# Recognition of an Rdx family protein by a nanobody

The site on this Rdx family protein posed a problem of mixed chemistry. Loops containing proline, glycine and cysteine offered little side-chain surface to grip, while charged residues lay close by. A binder had to cover nonpolar patches without leaving polar groups buried and unpaired. All structures, and all verdicts on whether a substitution helped, hurt or preserved binding, came from computation rather than measurement.

Target sequence: MKIEIEYCVPCGYLPRATEAQTRLLEEFGNRLEAVALKTGRKGVFTFRADGEVIYEKPDVFDIEKIVAEVRSRLPEEPGVQPEGRDLLMGKKH

Starting nanobody: QVQLQESGGGLVQAGGSLRLSCAASGSISSLYEMTWYRQAPGKQREWVATMFSDGMKEYASSVEGRFTLSRDNAKNTVYLQMNSLKPEDTAVYYCNLYSGGTDYWGQGTQVTVSS

Computed backbone of the complex, before any changes:
Amino acid sequence: MKIEIEYCVPCGYLPRATEAQTRLLEEFGNRLEAVALKTGRKGVFTFRADGEVIYEKPDVFDIEKIVAEVRSRLPEEPGVQPEGRDLLMGKKH
Amino acid sequence: QVQLQESGGGLVQAGGSLRLSCAASGSISSLYEMTWYRQAPGKQREWVATMFSDGMKEYASSVEGRFTLSRDNAKNTVYLQMNSLKPEDTAVYYCNLYSGGTDYWGQGTQVTVSS
């Protein structure tokens, strides 16, 4: 999954965009392929997951709602176990 | 530190007018936005209008033509003139300031429009 954060450069949204990028990478790590920042025109603040809009200004911004939406869109990975010990023991290669 | 104070709410009959004020104190980035949201009982907070730092204004379609933003830069205050009020405009109105990567919120001011 690739996340794109399009932000208004002249509006001064870079600090919010970088904070959101950090939050998403800290939460999901390598489950995300990338969290990209994209420069945008005036009035834009938009998050896309694989091209689908998951947040758009002027909706109330809430990073934890965005995190939840990203989590709901991540597929369950093969071999992932609720008890991670079995995952480690299952790797014989 | 930034503090916001909303004022100007009250009870008004349908078709009436109110003017809300949002005054900001403290240090504000030169790149800022002041936004009005509103929340009716049992509903989510919804966008009403935004004043950008360059003076550009945007309005939700439900209020366009009835509500007007203005500002007094000397007082760091944004005004929301609300005309032709409807019972559907009844809500707590919140001022938000985005400045330097941070949102600041006021405590809200109640607007009640009676039929």

Numbering is sequential along each chain and follows no antibody scheme. All substitutions were in the nanobody, and each variant was built on and compared with the current lead, initially the starting design.

## 1. L31M/Y98F

L31M/Y98F underperformed the starting design in silico. In CDR1, methionine packed against target Cys11 as leucine had. In CDR3, phenylalanine kept the contacts with target Tyr13 and Arg16 but, lacking a hydroxyl, lost the hydrogen bond to the target's Gly12 backbone. That bond was the likelier cost, although the substitutions were not separated.

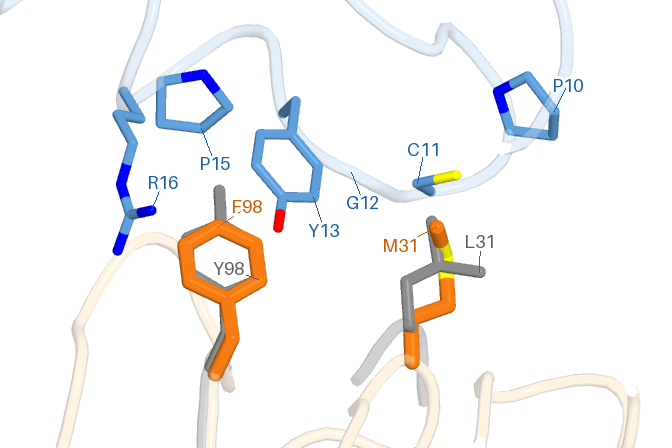
Y98F and L31M near target Cys11, Gly12, Tyr13 and Arg16, with old side chains gray, new ones orange and target residues blue. These views use one predicted model apiece and draw its polar contacts as dashes; the discussion ignores those that don't recur across predictions.

## 2. F52L/K57I

Predicted affinity increased with F52L/K57I, which became the current lead. Both positions lay in CDR2. Leucine at 52, like phenylalanine, only grazed the target's Lys57, and the nanobody's own residue 57 made no lasting contact before or after. Elsewhere, nanobody Asp54 gained packing against target Lys42, and the Gly101 backbone gained a hydrogen bond to target Arg16. Any benefit therefore seemed indirect.

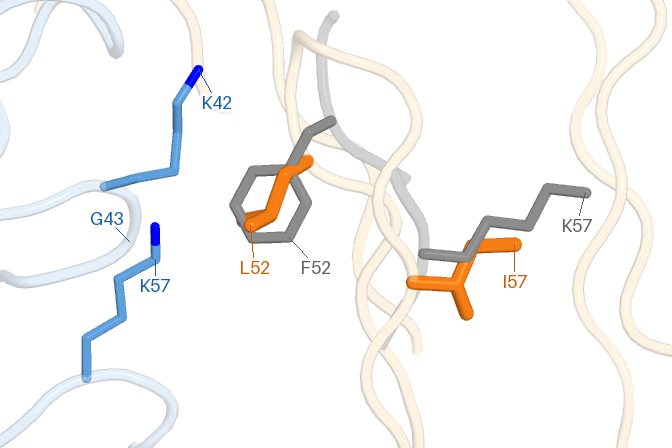
F52L and K57I with target Lys42, Gly43 and Lys57.

## 3. S53R/Y98F

S53R/Y98F was predicted to weaken binding. In CDR2, Ser53 had only brushed target Pro10 and Cys11, whereas arginine packed on Cys11 and hydrogen-bonded to its backbone. However, nanobody Leu31 lost its own packing on Cys11, and Phe98 again lacked the bond to target Gly12. The new contacts apparently did not repay these losses.

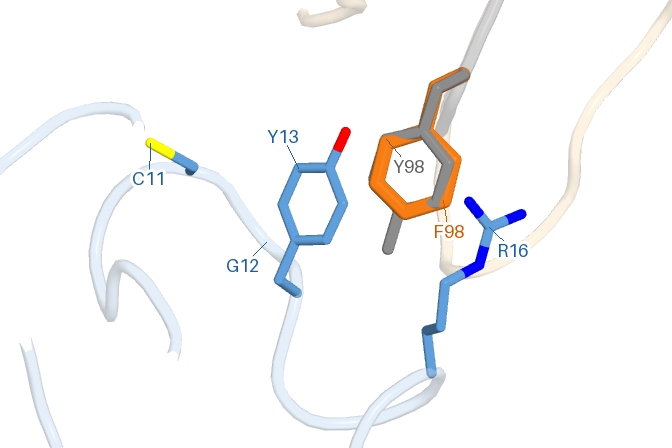
Y98F beside target Gly12, Tyr13 and Arg16.

## 4. L31F/Y98F

With L31F/Y98F, predicted binding was greatly reduced. The ring at 31 packed on target Gly12 instead of Cys11. Phe98 could not bond to the Gly12 backbone, and the link from nanobody Gly101 to target Arg16 also disappeared. The bulkier residue at 31 may have compounded the loss of the hydroxyl.

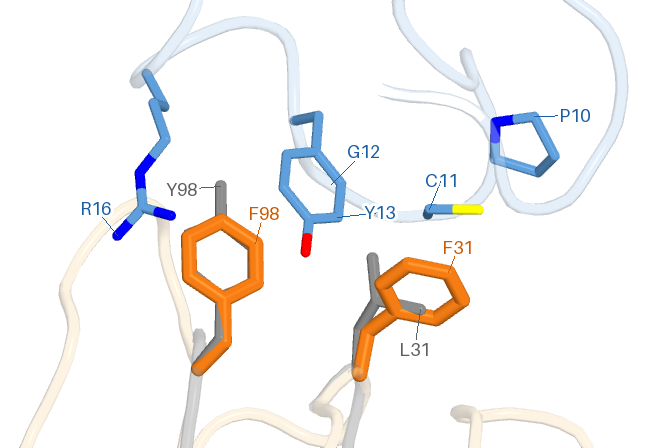
Y98F and L31F near target Cys11, Gly12, Tyr13 and Arg16.

## 5. L31S/Y98I

Predicted affinity fell sharply for L31S/Y98I. The variant could not be placed reliably on the target, so its contacts were unknown. Serine offered less nonpolar surface for target Cys11, and isoleucine had neither the ring that had lain against target Tyr13 and Arg16 nor the hydroxyl that had reached Gly12.

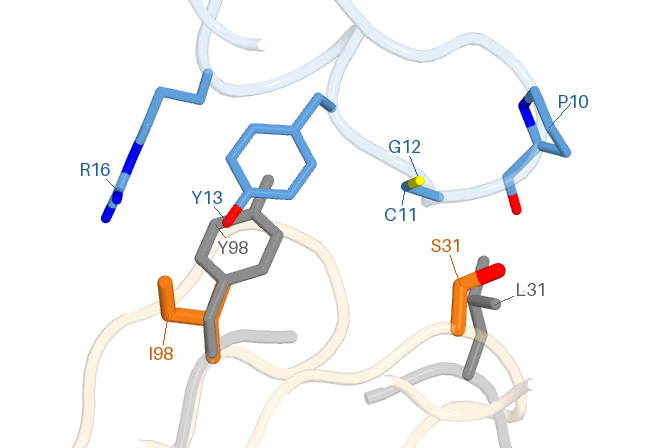
Y98I and L31S, with the variant laid onto the earlier design's pose, near target Cys11, Gly12, Tyr13 and Arg16.

## 6. Y98I/G100S

Y98I/G100S underperformed by a wide margin in silico, and again no dependable binding geometry emerged. In CDR3, Gly100 had been only marginally in contact with target Gly12 and Pro15. Removal of Tyr98, shared with the preceding variant, was the more plausible cause, though a cost from serine could not be excluded.

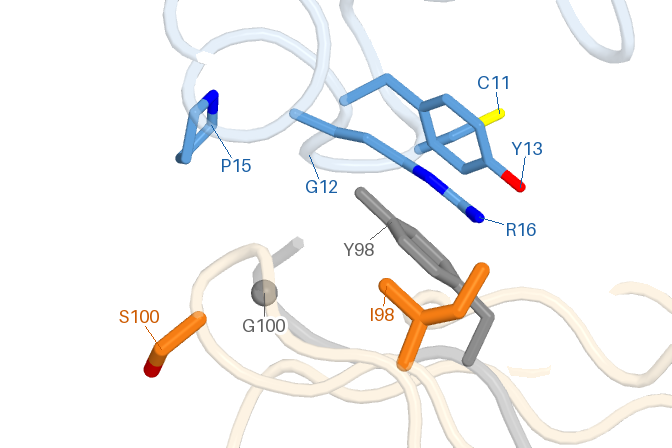
Y98I and G100S with target Gly12, Tyr13, Pro15 and Arg16.

## 7. L31I/G100Y

L31I/G100Y was predicted to strengthen binding and took over as the current lead. Isoleucine preserved the packing on target Cys11, while tyrosine turned a glancing approach to target Gly12 and Pro15 into real packing. A flat ring can lie well against glycine backbone and proline, but the gain belonged to the pair of substitutions.

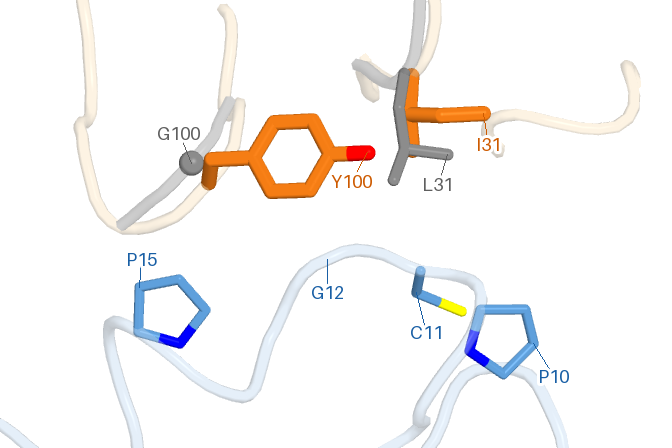
L31I and G100Y near target Cys11, Gly12 and Pro15.

## 8. Y100L/D103V

For Y100L/D103V, predicted affinity decreased steeply, and the modelled complex was too uncertain to interpret. The substitutions removed the ring over target Gly12 and Pro15 and the CDR3 carboxylate that had formed a salt bridge with target Arg16. Valine could not balance that charge, which may have contributed.

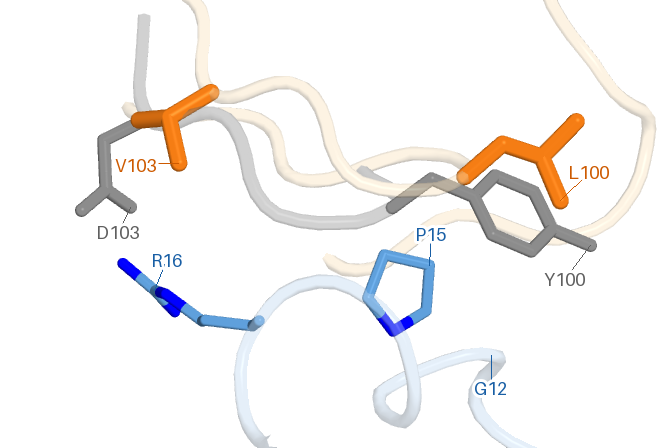
Y100L and D103V with target Gly12, Pro15 and Arg16.

## 9. E33M

E33M was predicted to weaken binding severely, and no trustworthy pose was found. In CDR1, Glu33 had packed against and hydrogen-bonded to target Tyr13 while forming a salt bridge with target Lys57. Methionine has similar reach but no carboxylate, so this single substitution suggested that the polar interactions were central to recognition.

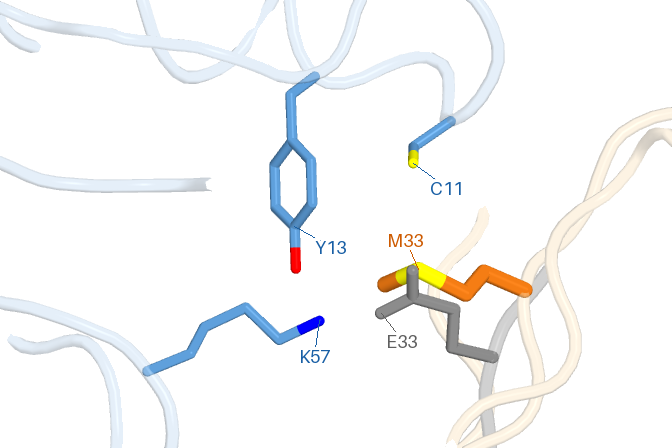
E33M near target Tyr13 and Lys57.

## 10. G101Q/T102W

Predicted binding was much reduced by G101Q/T102W. In CDR3, the backbone bond from Gly101 to target Arg16 gave way to a faint contact between glutamine and target Pro15. Threonine at 102 had skimmed Arg16, but tryptophan found no steady partner, and nanobody Ile31 lost its packing on target Cys11. The larger side chains may have distorted the loop, particularly if it relied on glycine's conformational freedom.

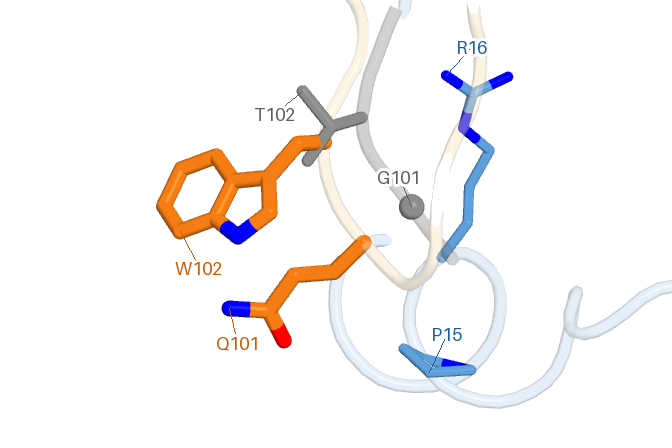
G101Q and T102W with target Pro15 and Arg16.

## 11. Y98F/Y100G

Y98F/Y100G strongly underperformed the current lead in silico. Phe98 still packed on target Tyr13 and Arg16 without bonding to Gly12, and glycine at 100 gave up the packing on target Gly12 and Pro15. Nanobody Gly101 also lost its bond to Arg16. CDR3 thus shed several attachments at once, leaving their individual costs unresolved.

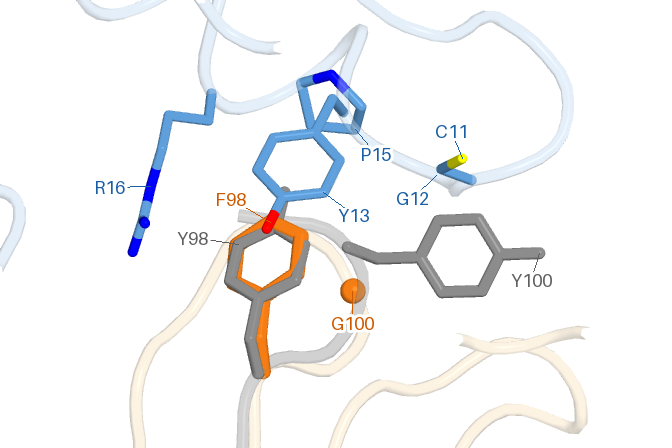
Y98F and Y100G near target Gly12, Tyr13, Pro15 and Arg16.

## 12. S53Y

S53Y improved predicted binding and became the current lead. Serine had made no sustained contact in the previous lead, whereas tyrosine packed against target Pro10, Cys11 and Lys42. Its broad ring probably suited the nonpolar surface formed by proline, cysteine and the lysine's methylene chain. Here the gain could be assigned to one substitution.

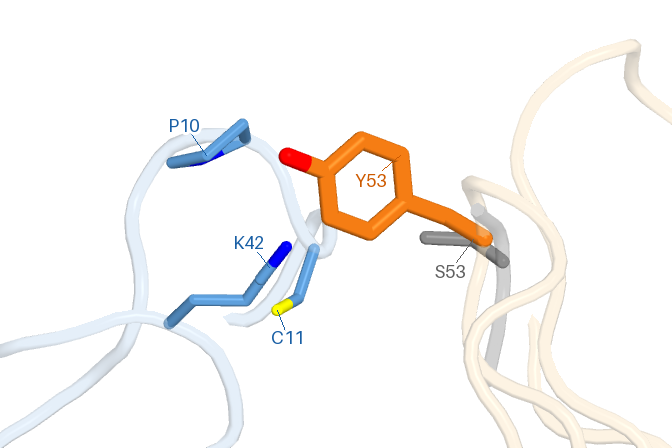
S53Y with target Pro10, Cys11 and Lys42.

## 13. I31L/D103A

Predicted affinity decreased markedly with I31L/D103A. Ile31 by now only brushed target Pro10, Cys11 and Gly12, and leucine made no steady contact. Alanine at 103 lost the salt bridge to target Arg16. Nanobody Tyr98 gained packing on Gly12, but Tyr53, Gly101 and Trp105 lost their contacts with target Lys42, Arg16 and Val60, respectively. Since earlier leads had carried Leu31, the missing carboxylate was the stronger suspect.

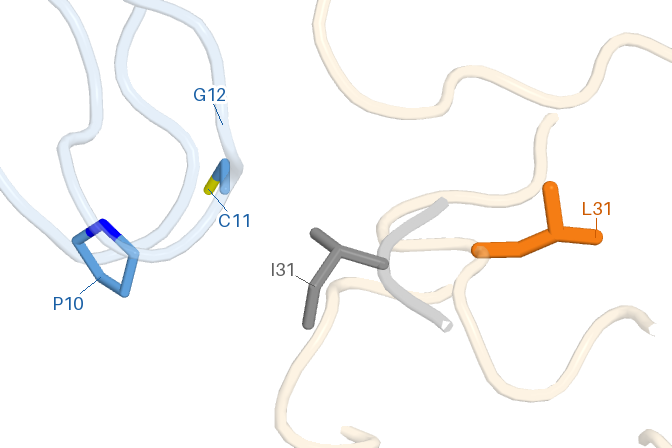
I31L near target Pro10, Cys11 and Gly12.

## 14. Y53L/Y100R

Y53L/Y100R was predicted to weaken binding substantially. Leucine at 53 scarcely reached target Pro10 and Cys11 and no longer packed on Lys42, while arginine at 100 made only light contact with target Gly12 and Pro15. Neither reproduced the packing of a ring, and the added positive charge near target Arg16 may also have been unfavorable.

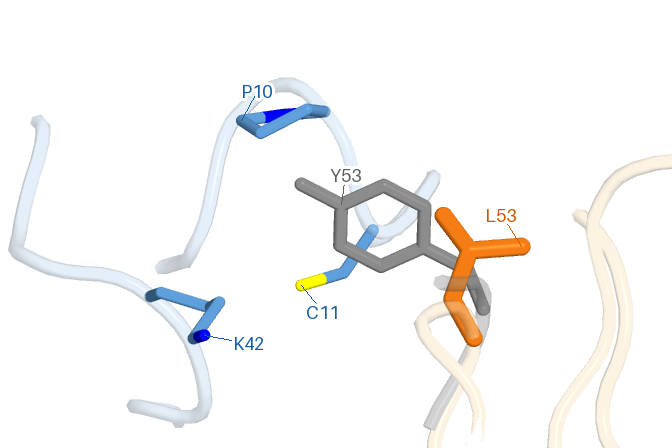
Y53L with target Pro10, Cys11 and Lys42.

## 15. Y98W

Y98W caused a large decrease in predicted affinity. Tryptophan kept the existing contacts, added packing on target Gly12 and formed a further hydrogen bond to the target's Cys11 backbone. Nanobody Gly101, however, lost its bond to target Arg16. The contacts alone did not explain so large a drop. The bigger indole may have fitted only by displacing the rest of CDR3.

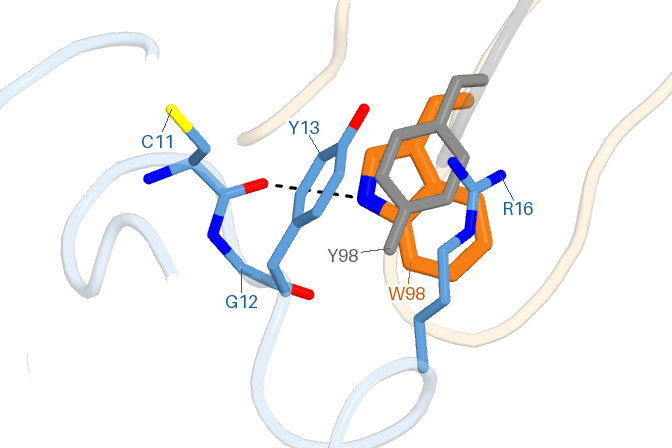
Y98W near target Cys11, Gly12, Tyr13 and Arg16.

## 16. I57L/Y100G

Predicted binding was essentially unchanged by I57L/Y100G, and the current lead was retained. Nanobody residue 57 still made no stable contact, and glycine at 100 reduced the packing on target Gly12 and Pro15 to a slight touch. Unless Leu57 compensated, Tyr100 was dispensable in this background. That also pointed to Y98F as the main liability in variant 11.

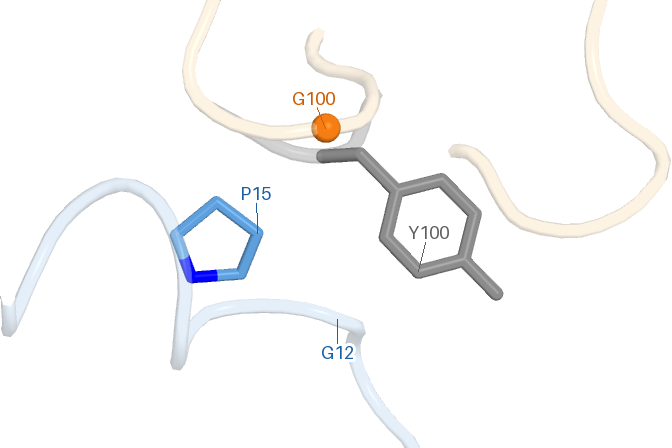
Y100G with target Gly12 and Pro15.

## The final design

The best design was variant 12, which carried L31I/F52L/S53Y/K57I/G100Y. Its predicted binding was far better than that of the starting nanobody, and its interface was modelled with confidence.

Final nanobody: QVQLQESGGGLVQAGGSLRLSCAASGSISSIYEMTWYRQAPGKQREWVATMLYDGMIEYASSVEGRFTLSRDNAKNTVYLQMNSLKPEDTAVYYCNLYSYGTDYWGQGTQVTVSS

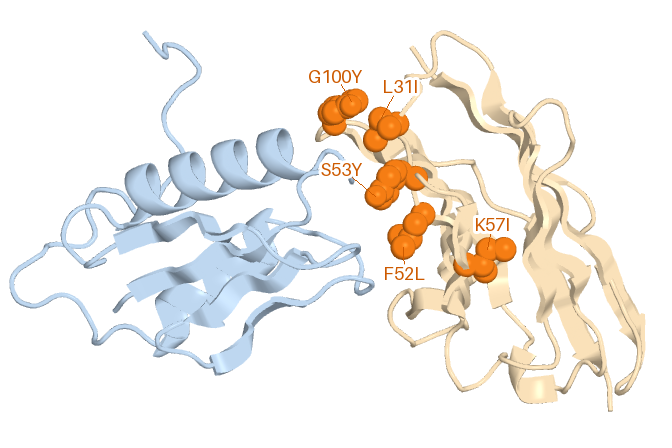
The whole final complex, with the target pale blue, the nanobody pale orange and side chains that differ from the start as orange spheres.

## What the target wants from a binder

The predictions favored a polar core with closely fitted aromatic rings. Nanobody Glu33 supplied a carboxylate for target Tyr13 and Lys57. Tyr98 combined packing on target Tyr13 and Arg16 with a bond to the Gly12 backbone, and every variant that replaced it fared worse. Asp103 and the Gly101 backbone held target Arg16, although both positions were changed only alongside others.

In CDR2, the predictions favored tyrosine at 53, spanning target Pro10, Cys11 and Lys42. Beside it, Asp54 paired with target Lys42 and Leu52 packed on target Gly43. Tyr100 covered target Gly12 and Pro15 but appeared optional, and every lead had leucine or isoleucine at 31. The framework also contributed, though it was never varied: Tyr37 bonded to the target's Pro58 backbone, Trp47 packed on Pro58, and Tyr37, Arg45 and Trp105 surrounded target Val60.

The predictions argued against neutralizing the acids at 33 and 103, removing the hydroxyl or enlarging the ring at 98, and adding bulk at 101 and 102 together. Extra contacts at one position were a poor guide when existing ones were lost elsewhere.